Redesigning a nanobody against a bacterial DUF3467 protein

The starting design is a 125-residue nanobody that sits against strands and loops of its target, a bacterial DUF3467 domain-containing protein. All structures and binding effects here are predicted by computation, and none is measured.

Target: MSTTTYFEENLYPPKYEDGKADKTKSPFTLDVAVSNFFGDSHQVYLRTTDENRKEITLHLTKEQAYSLAEALESAASYIGYDNT

Starting design: QVQLVESGGGSVQAGGSLRLSCAASGRTDEISAMAWFRQAPGKERENVAVISKNGDYTYYAESVKGRFTISRDNAKNTVYLQMNSLKPEDTAVYYCAAMVRVYKGSGIYTYLEYWGQGTQVTVSS

Predicted starting complex, target first:
Amino acid sequence: MSTTTYFEENLYPPKYEDGKADKTKSPFTLDVAVSNFFGDSHQVYLRTTDENRKEITLHLTKEQAYSLAEALESAASYIGYDNT
Amino acid sequence: QVQLVESGGGSVQAGGSLRLSCAASGRTDEISAMAWFRQAPGKERENVAVISKNGDYTYYAESVKGRFTISRDNAKNTVYLQMNSLKPEDTAVYYCAAMVRVYKGSGIYTYLEYWGQGTQVTVSS
Repeated sequence: MSTTTYFEENLYPPKYEDGKADKTKSPFTLDVAVSNFFGDSHQVYLRTTDENRKEITLHLTKEQAYSLAEALESAASYIGYDNT
Repeated sequence: QVQLVESGGGSVQAGGSLRLSCAASGRTDEISAMAWFRQAPGKERENVAVISKNGDYTYYAESVKGRFTISRDNAKNTVYLQMNSLKPEDTAVYYCAAMVRVYKGSGIYTYLEYWGQGTQVTVSS
């Protein structure tokens, strides 16, 4: 298998009223992939798509991937409550 | 779903040429890229060449640059691998693969890889 996928979730825009996810809007699916489908070596990608076939695939260096992980951990740790 | 059917493999002497074909059927409008991989005995499967849906991106492994050419016939939904100046080191099972956007339900769209059955290429010295 050339691709391993992590974190595959629908993400939604916020509602103006309270800032929480607006599930009445179209989401986009975001995942993190490690793949050598596009070259000699495995690389890290952040990929999105939605129902309208808008596709974005972004390359992450190892440093960028670690930095993003740290940032996400920090942001989640800031709030002490369930925000679903 | 996407089905991939490979053809064109066989045996050839070093210095010879072969052309592999991979015909795609099913939800071919959702294919974002197609590729050829190969696996020699005792080795891991490796990327050989890639072509994007529109043909505006191509990639070749260093070991095949200048000798192999990937191309696409959009009307036939078929991808080709022209292999020239073949070497014994090119001996492998060659696999066609497609990266395909699929709907998994519940609003989730994802990417899946579809693979052909593989076709043997044998290059004798």

Numbering runs sequentially along each chain, without an antibody scheme. The binder's A35, F37, V50 and M99 gather around the target's F37 and F38 loop, whose backbone hydrogen-bonds to binder N47 and Y57. CDR3 reaches across the target's strands and N-terminus, while CDR1 acids pair with target R53. Each trial makes substitutions in the binder and is compared with the working design, the best so far.

Problem 1. Binder V50 packs on target F37 and F38, R101 hydrogen-bonds to target T49 and D50, and G107's backbone bonds to target N10. Is V50->D/R101->L/G107->N tolerated?

Solution. No, predicted affinity falls, and the complex has no reliable pose. Putting an acid against two phenylalanines is a plausible cost, though the three effects cannot be separated.

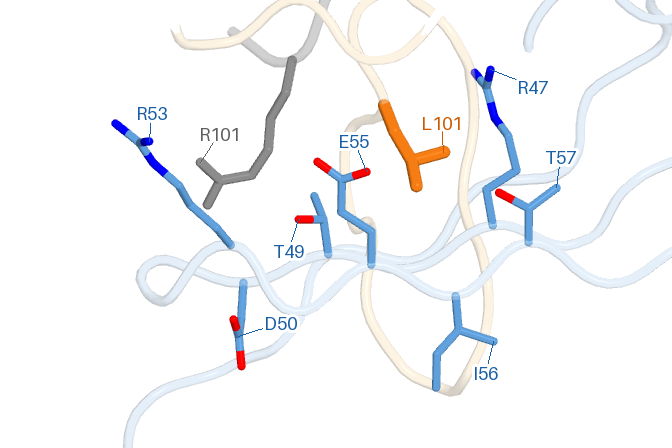
R101->L overlaid on the earlier pose near target T49, D50 and R53, with the old side chain gray, the new one orange and target residues blue. The close-ups each come from a single predicted structure, whose polar contacts are dashed; the text counts only contacts that most of the models share.

Problem 2. Binder A33 grazes target F37 and F38, Y57 bonds to target F38's backbone, and Y111 lies on target R47, T49 and E55. How does A33->V/Y57->I/Y111->L fare?

Solution. Predicted binding is impaired, and the placement is uncertain. Aliphatic side chains probably replace neither the tyrosines' broad faces nor their hydrogen bonding.

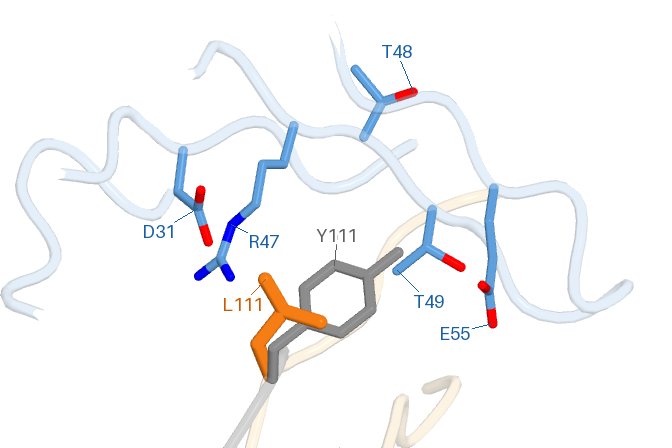
Y111->L overlaid on the earlier pose near target R47, T49 and E55.

Problem 3. Binder M99 packs on target F37 and F38, and E113 hydrogen-bonds to target S2 and T3. Does M99->F/E113->M raise binding?

Solution. It doesn't; it lowers predicted binding and leaves no dependable pose. Methionine cannot reproduce the carboxylate's hydrogen bonds, and a rigid ring may fit poorly at 99.

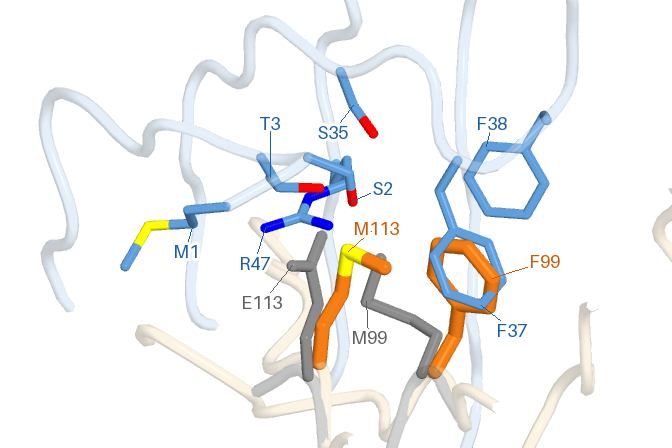
M99->F/E113->M overlaid on the earlier pose near target S2, T3, F37 and F38.

Problem 4. Binder A33 and A97 both brush target F37, while G107 bonds to target N10. Is A33->I/A97->M/G107->Y tolerated?

Solution. No, computed affinity drops, with no clear docking position. All three substitutions add bulk, perhaps where there is little room.

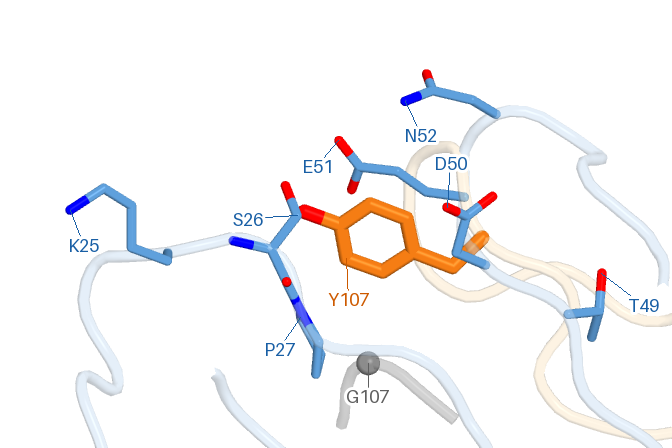
G107->Y overlaid on the earlier pose near target P27 and E51.

Problem 5. Binder A33 skims the target's phenylalanines, R101 contacts target T49, D50 and R53, and E113 holds target S2 and T3. What comes of A33->I/R101->L/E113->R?

Solution. Modelled binding weakens, and the pose is unresolved. One possible cause is that arginine donates hydrogen bonds where glutamate could accept them.

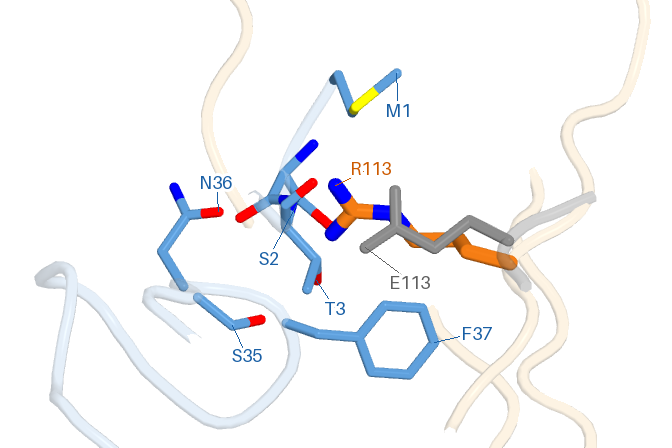
E113->R overlaid on the earlier pose near target S2 and T3.

Problem 6. Binder E30 forms a salt bridge with target R53, M99 packs on target F37 and F38, and I108 rests on target E8. Does E30->D/M99->E/I108->R raise binding?

Solution. No, predicted binding declines, without a trustworthy pose. Glutamate at 99 would bring charge into an aromatic patch, probably a greater disruption than shortening the acid at 30.

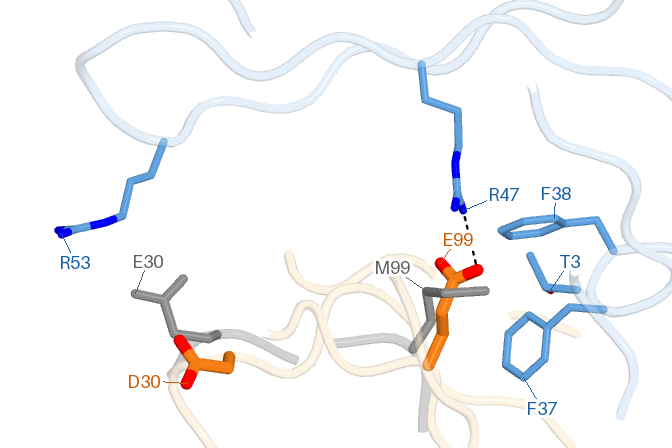
M99->E/E30->D with target F37, F38 and R53.

Problem 7. Binder A35 packs on target F37, Y57 bonds to target F38, and R101 sits against target T49 and R53. Is A35->F/Y57->F/R101->Y tolerated?

Solution. No, predicted affinity is reduced, and the binder finds no definite position. A ring at 35 may crowd target F37, and phenylalanine at 57 has no hydroxyl to offer.

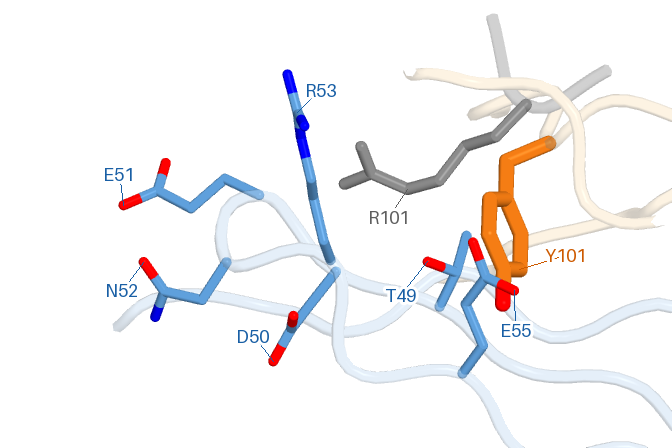
R101->Y overlaid on the earlier pose near target T49, D50 and R53.

Problem 8. Binder Y57 bonds to target F38, S106's backbone bonds to target N10, and Y111 covers target R47, T49 and E55. How does Y57->H/S106->Q/Y111->D fare?

Solution. Computed binding is impaired, and the arrangement is in doubt. Aspartate at 111 gives up a packing surface and may repel target E55.

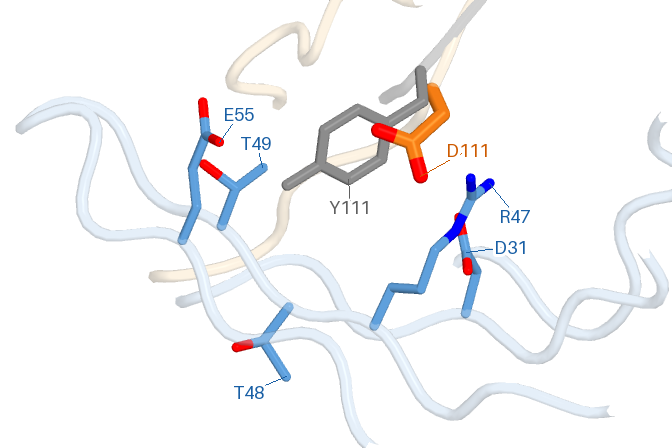
Y111->D overlaid on the earlier pose near target R47, T49 and E55.

Problem 9. Binder E30 pairs with target R53, Y59 packs on target G39 and D40 and bonds to the latter's backbone, and T110 bonds to and packs on target E8. Does E30->D/Y59->F/T110->I raise binding?

Solution. It does in the prediction, and this becomes the working design. D30 keeps the salt bridge, while F59 and I110 keep their packing but lose their hydrogen bonds, suggesting those bonds are dispensable.

Elsewhere, binder S32 gains a bond to target E55, and binder R27 leaves the like-charged target R53, but binder D29 and K104 lose salt bridges. These mixed changes do not clearly explain the gain.

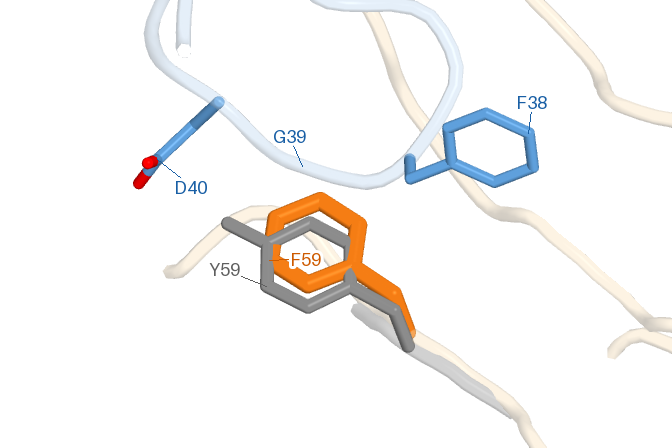
Y59->F with target F38, G39 and D40.

Problem 10. Binder A35 packs on target F37, S106 now has no lasting contact, and I108 rests on target N10. Is A35->Y/S106->T/I108->L tolerated?

Solution. No, predicted affinity falls sharply, with no credible pose. The other substitutions are conservative, so suspicion again falls on a ring at 35.

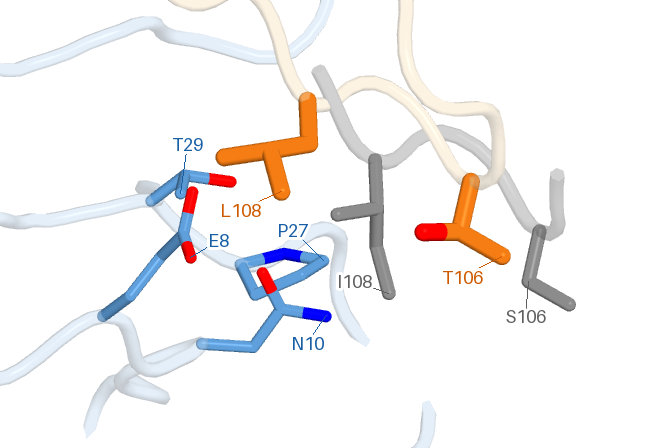
I108->L/S106->T with target E8, N10 and T29.

Problem 11. Binder G107 grazes target E51, I108 packs on target N10, and Y109 lies on target D50 and E51 with a backbone bond to target T29. What comes of G107->K/I108->S/Y109->R?

Solution. Modelled binding is impaired, and no pose stands out. Positive charge might seem to suit this acidic surface, but it apparently cannot make up for the lost packing or glycine flexibility.

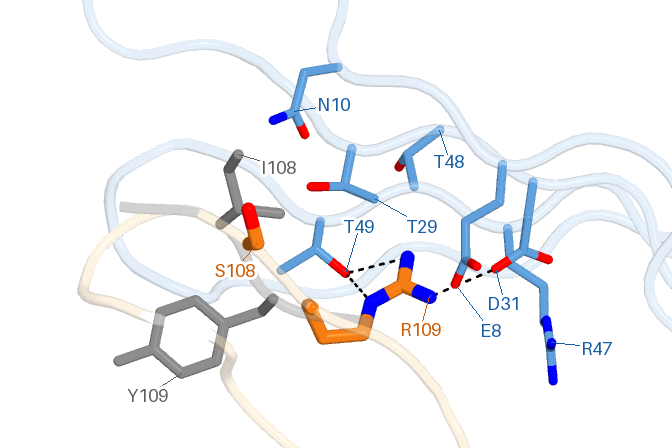
Y109->R/I108->S with target E8, N10 and T29.

Problem 12. Binder T58 makes no steady contact, and Y109 lies on target D50 and E51. Binder R101 bonds to target T49 and D50, packs on target R53 and now pairs with target E55. Does T58->I/R101->W/Y109->F raise binding?

Solution. It does, by a large predicted margin, and all three are carried forward. W101 keeps the bond to target D50's backbone and packs on target E51 and R53. F109 preserves the tyrosine's contacts, and I58 stays off the target. Binder K104 and G107 regain their links to target E8 and N10, though a few other contacts lapse.

Tryptophan plausibly helps by combining a hydrogen-bond donor with a broad ring that suits an arginine neighbour, but no trial isolates it.

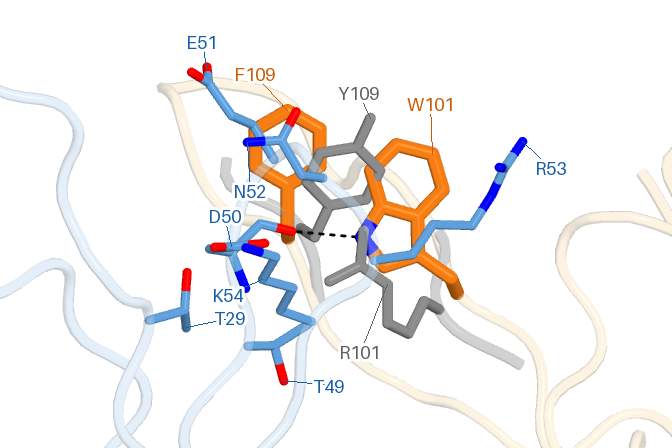
R101->W/Y109->F with target T29, D50, E51 and R53.

Problem 13. Binder W101 contacts target D50, E51 and R53, G107 bonds to target N10, and E113 holds target S2 and T3. Is W101->L/G107->L/E113->L tolerated?

Solution. No, much of the predicted affinity is lost, and the pose becomes unreliable. Leucine cannot make the side-chain hydrogen bonds at 101 or 113, which may explain it.

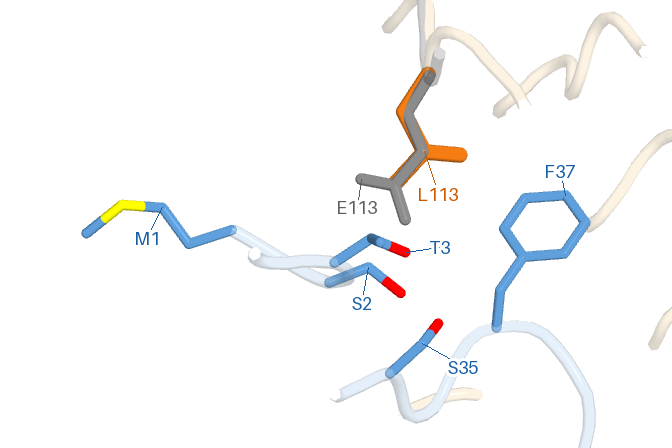
E113->L overlaid on the earlier pose near target S2, T3 and F37.

Problem 14. Binder F59 packs on target G39 and D40, W101 packs on target E51 and R53, and G107 bonds to target N10. How does F59->S/W101->N/G107->D fare?

Solution. Predicted binding is impaired. S59 only brushes target F38, while N101 bonds to target T49 and R53 and packs on target E55. D107 keeps its backbone bond and touches target P27, but binder K104 and I108 lose hold of target E8. The new contacts seem a poor trade for two aromatic rings and a salt bridge.

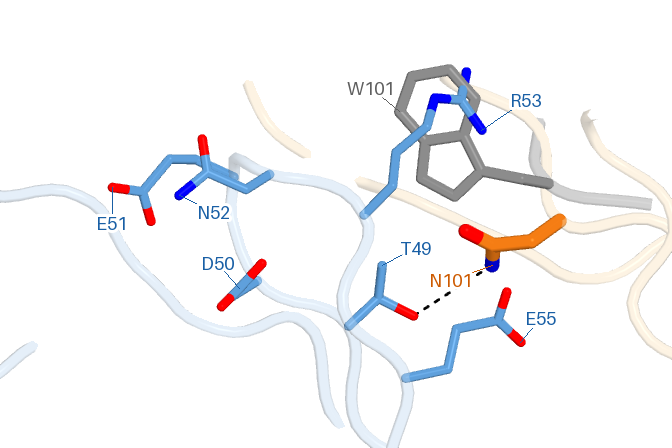
W101->N with target T49, R53 and E55.

Problem 15. Binder D30 pairs with target R53, I108 packs on target E8, E9 and T29, and F109 lies on target D50 and E51. Does D30->P/I108->Y/F109->E raise binding?

Solution. It doesn't; computed binding drops steeply, with no settled pose. Proline cannot form the salt bridge, and glutamate at 109 would face two target acids.

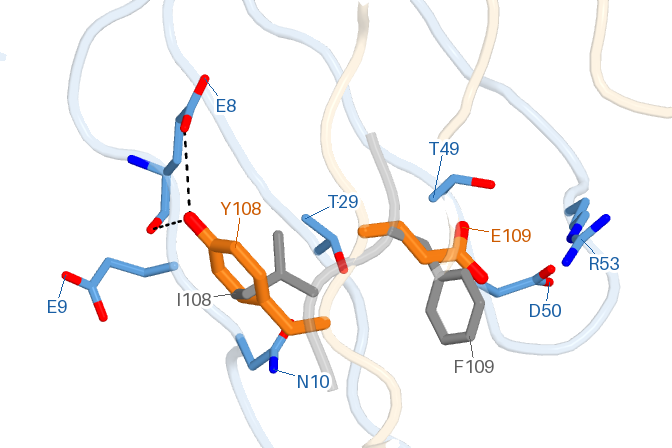
F109->E/I108->Y with target E8, E9, T29 and D50.

Problem 16. Binder A97 grazes target F37, and E113 packs on that ring while bonding to target S2 and T3. Is A97->G/E113->D tolerated?

Solution. Yes, and predicted affinity even improves, so both join the working design. G97 still grazes target F37. D113 keeps its bonds to the backbone of target S2 and T3 and to the T3 side chain. Binder V50 and W115 gain packing on target F38 and F37 respectively, although K104 and I108 lose packing on target E8. The smaller residues may let the phenylalanines settle closer.

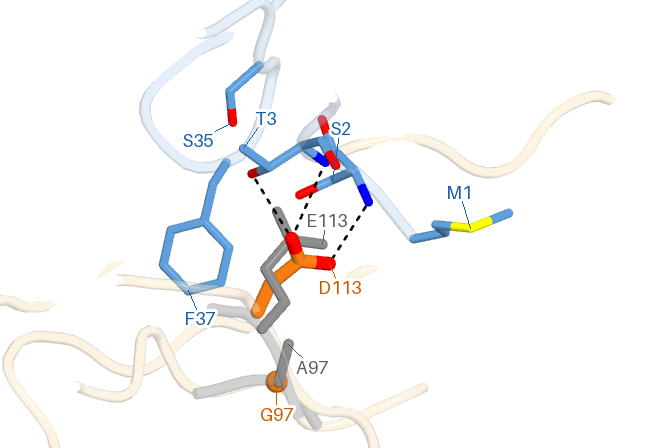
E113->D/A97->G with target S2, T3 and F37.

Problem 17. Binder F59 packs on target G39 and D40, M99 on target F37 and F38, and F109 on target D50 and E51. What comes of F59->L/M99->W/F109->Y?

Solution. Predicted binding is severely impaired, and the placement is doubtful. Tyrosine at 109 sat in earlier well-defined complexes, so crowding at 99 or the missing ring at 59 is the likelier cause.

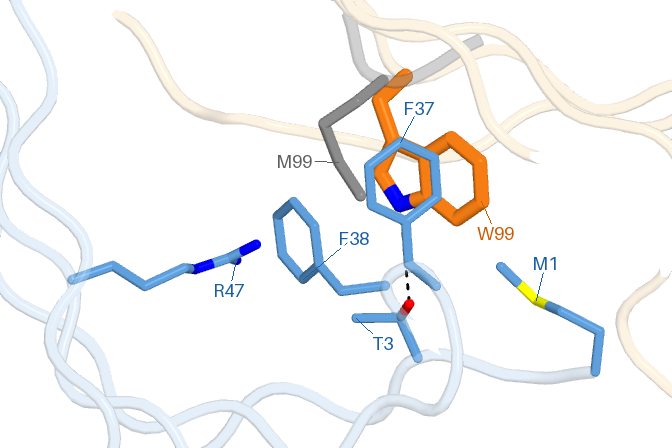
M99->W with target F37, F38 and R47.

Problem 18. Binder D30 pairs with target R53, S32 brushes target E55, and G97 grazes target F37. Does D30->P/S32->R/G97->N raise binding?

Solution. No, modelled binding is far weaker, and no convincing pose emerges. Removing an acid and adding arginine near target R53 may be unfavorable, as may bulk at 97.

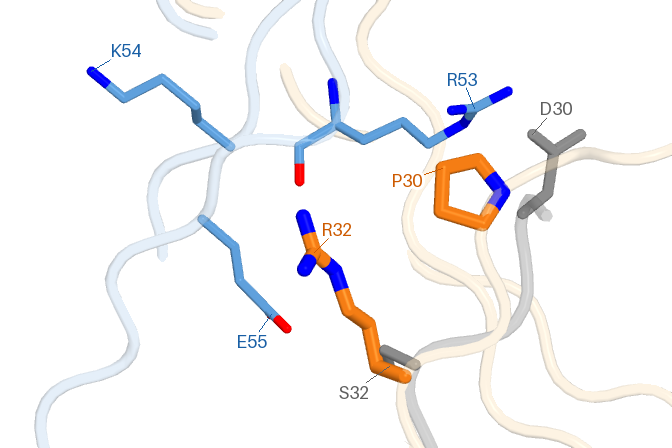
S32->R/D30->P overlaid on the earlier pose near target R53 and E55.

The best design overall comes from trial 16 and carries E30->D/T58->I/Y59->F/A97->G/R101->W/Y109->F/T110->I/E113->D. Its predicted binding is far better than the starting design's, though its modelled interface is only moderately certain.

Final design: QVQLVESGGGSVQAGGSLRLSCAASGRTDDISAMAWFRQAPGKERENVAVISKNGDYIFYAESVKGRFTISRDNAKNTVYLQMNSLKPEDTAVYYCGAMVWVYKGSGIFIYLDYWGQGTQVTVSS

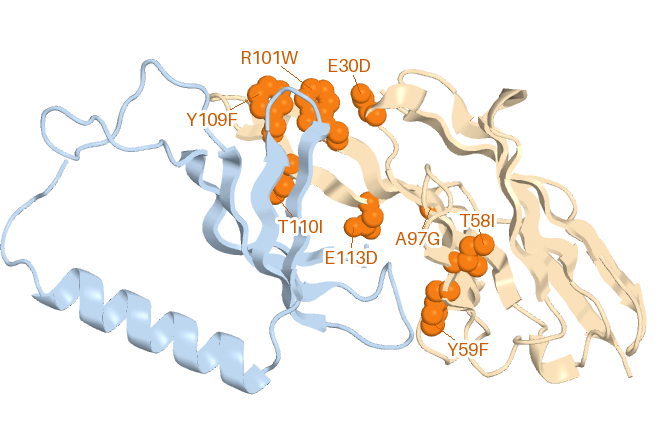
The final complex, with the target pale blue, the binder pale orange and side chains that differ from the start as orange spheres.

What does this target want? Because substitutions come in groups, each preference is an inference. Around target F37 and F38, the predictions favor a snug, uncharged pocket of binder A35, F37, V50, M99 and W115, with a small residue at 97. Binder N47 and Y57 supply hydrogen bonds to that loop's backbone, and F59 lays a ring on target G39 and D40.

Along the target's strands, they favor tryptophan at binder 101, glycine at 107, isoleucines at 108 and 110, and aromatics at 109 and 111. Charge suits specific sites: aspartate at 30 for target R53, lysine at 104 for target E8, and aspartate at 113 for target S2 and T3.

The predictions argue against extra bulk at binder 33, 35, 97 or 99, acids in the phenylalanine pocket, trading the interface rings for small or charged side chains, and giving up the acids at 30 and 113.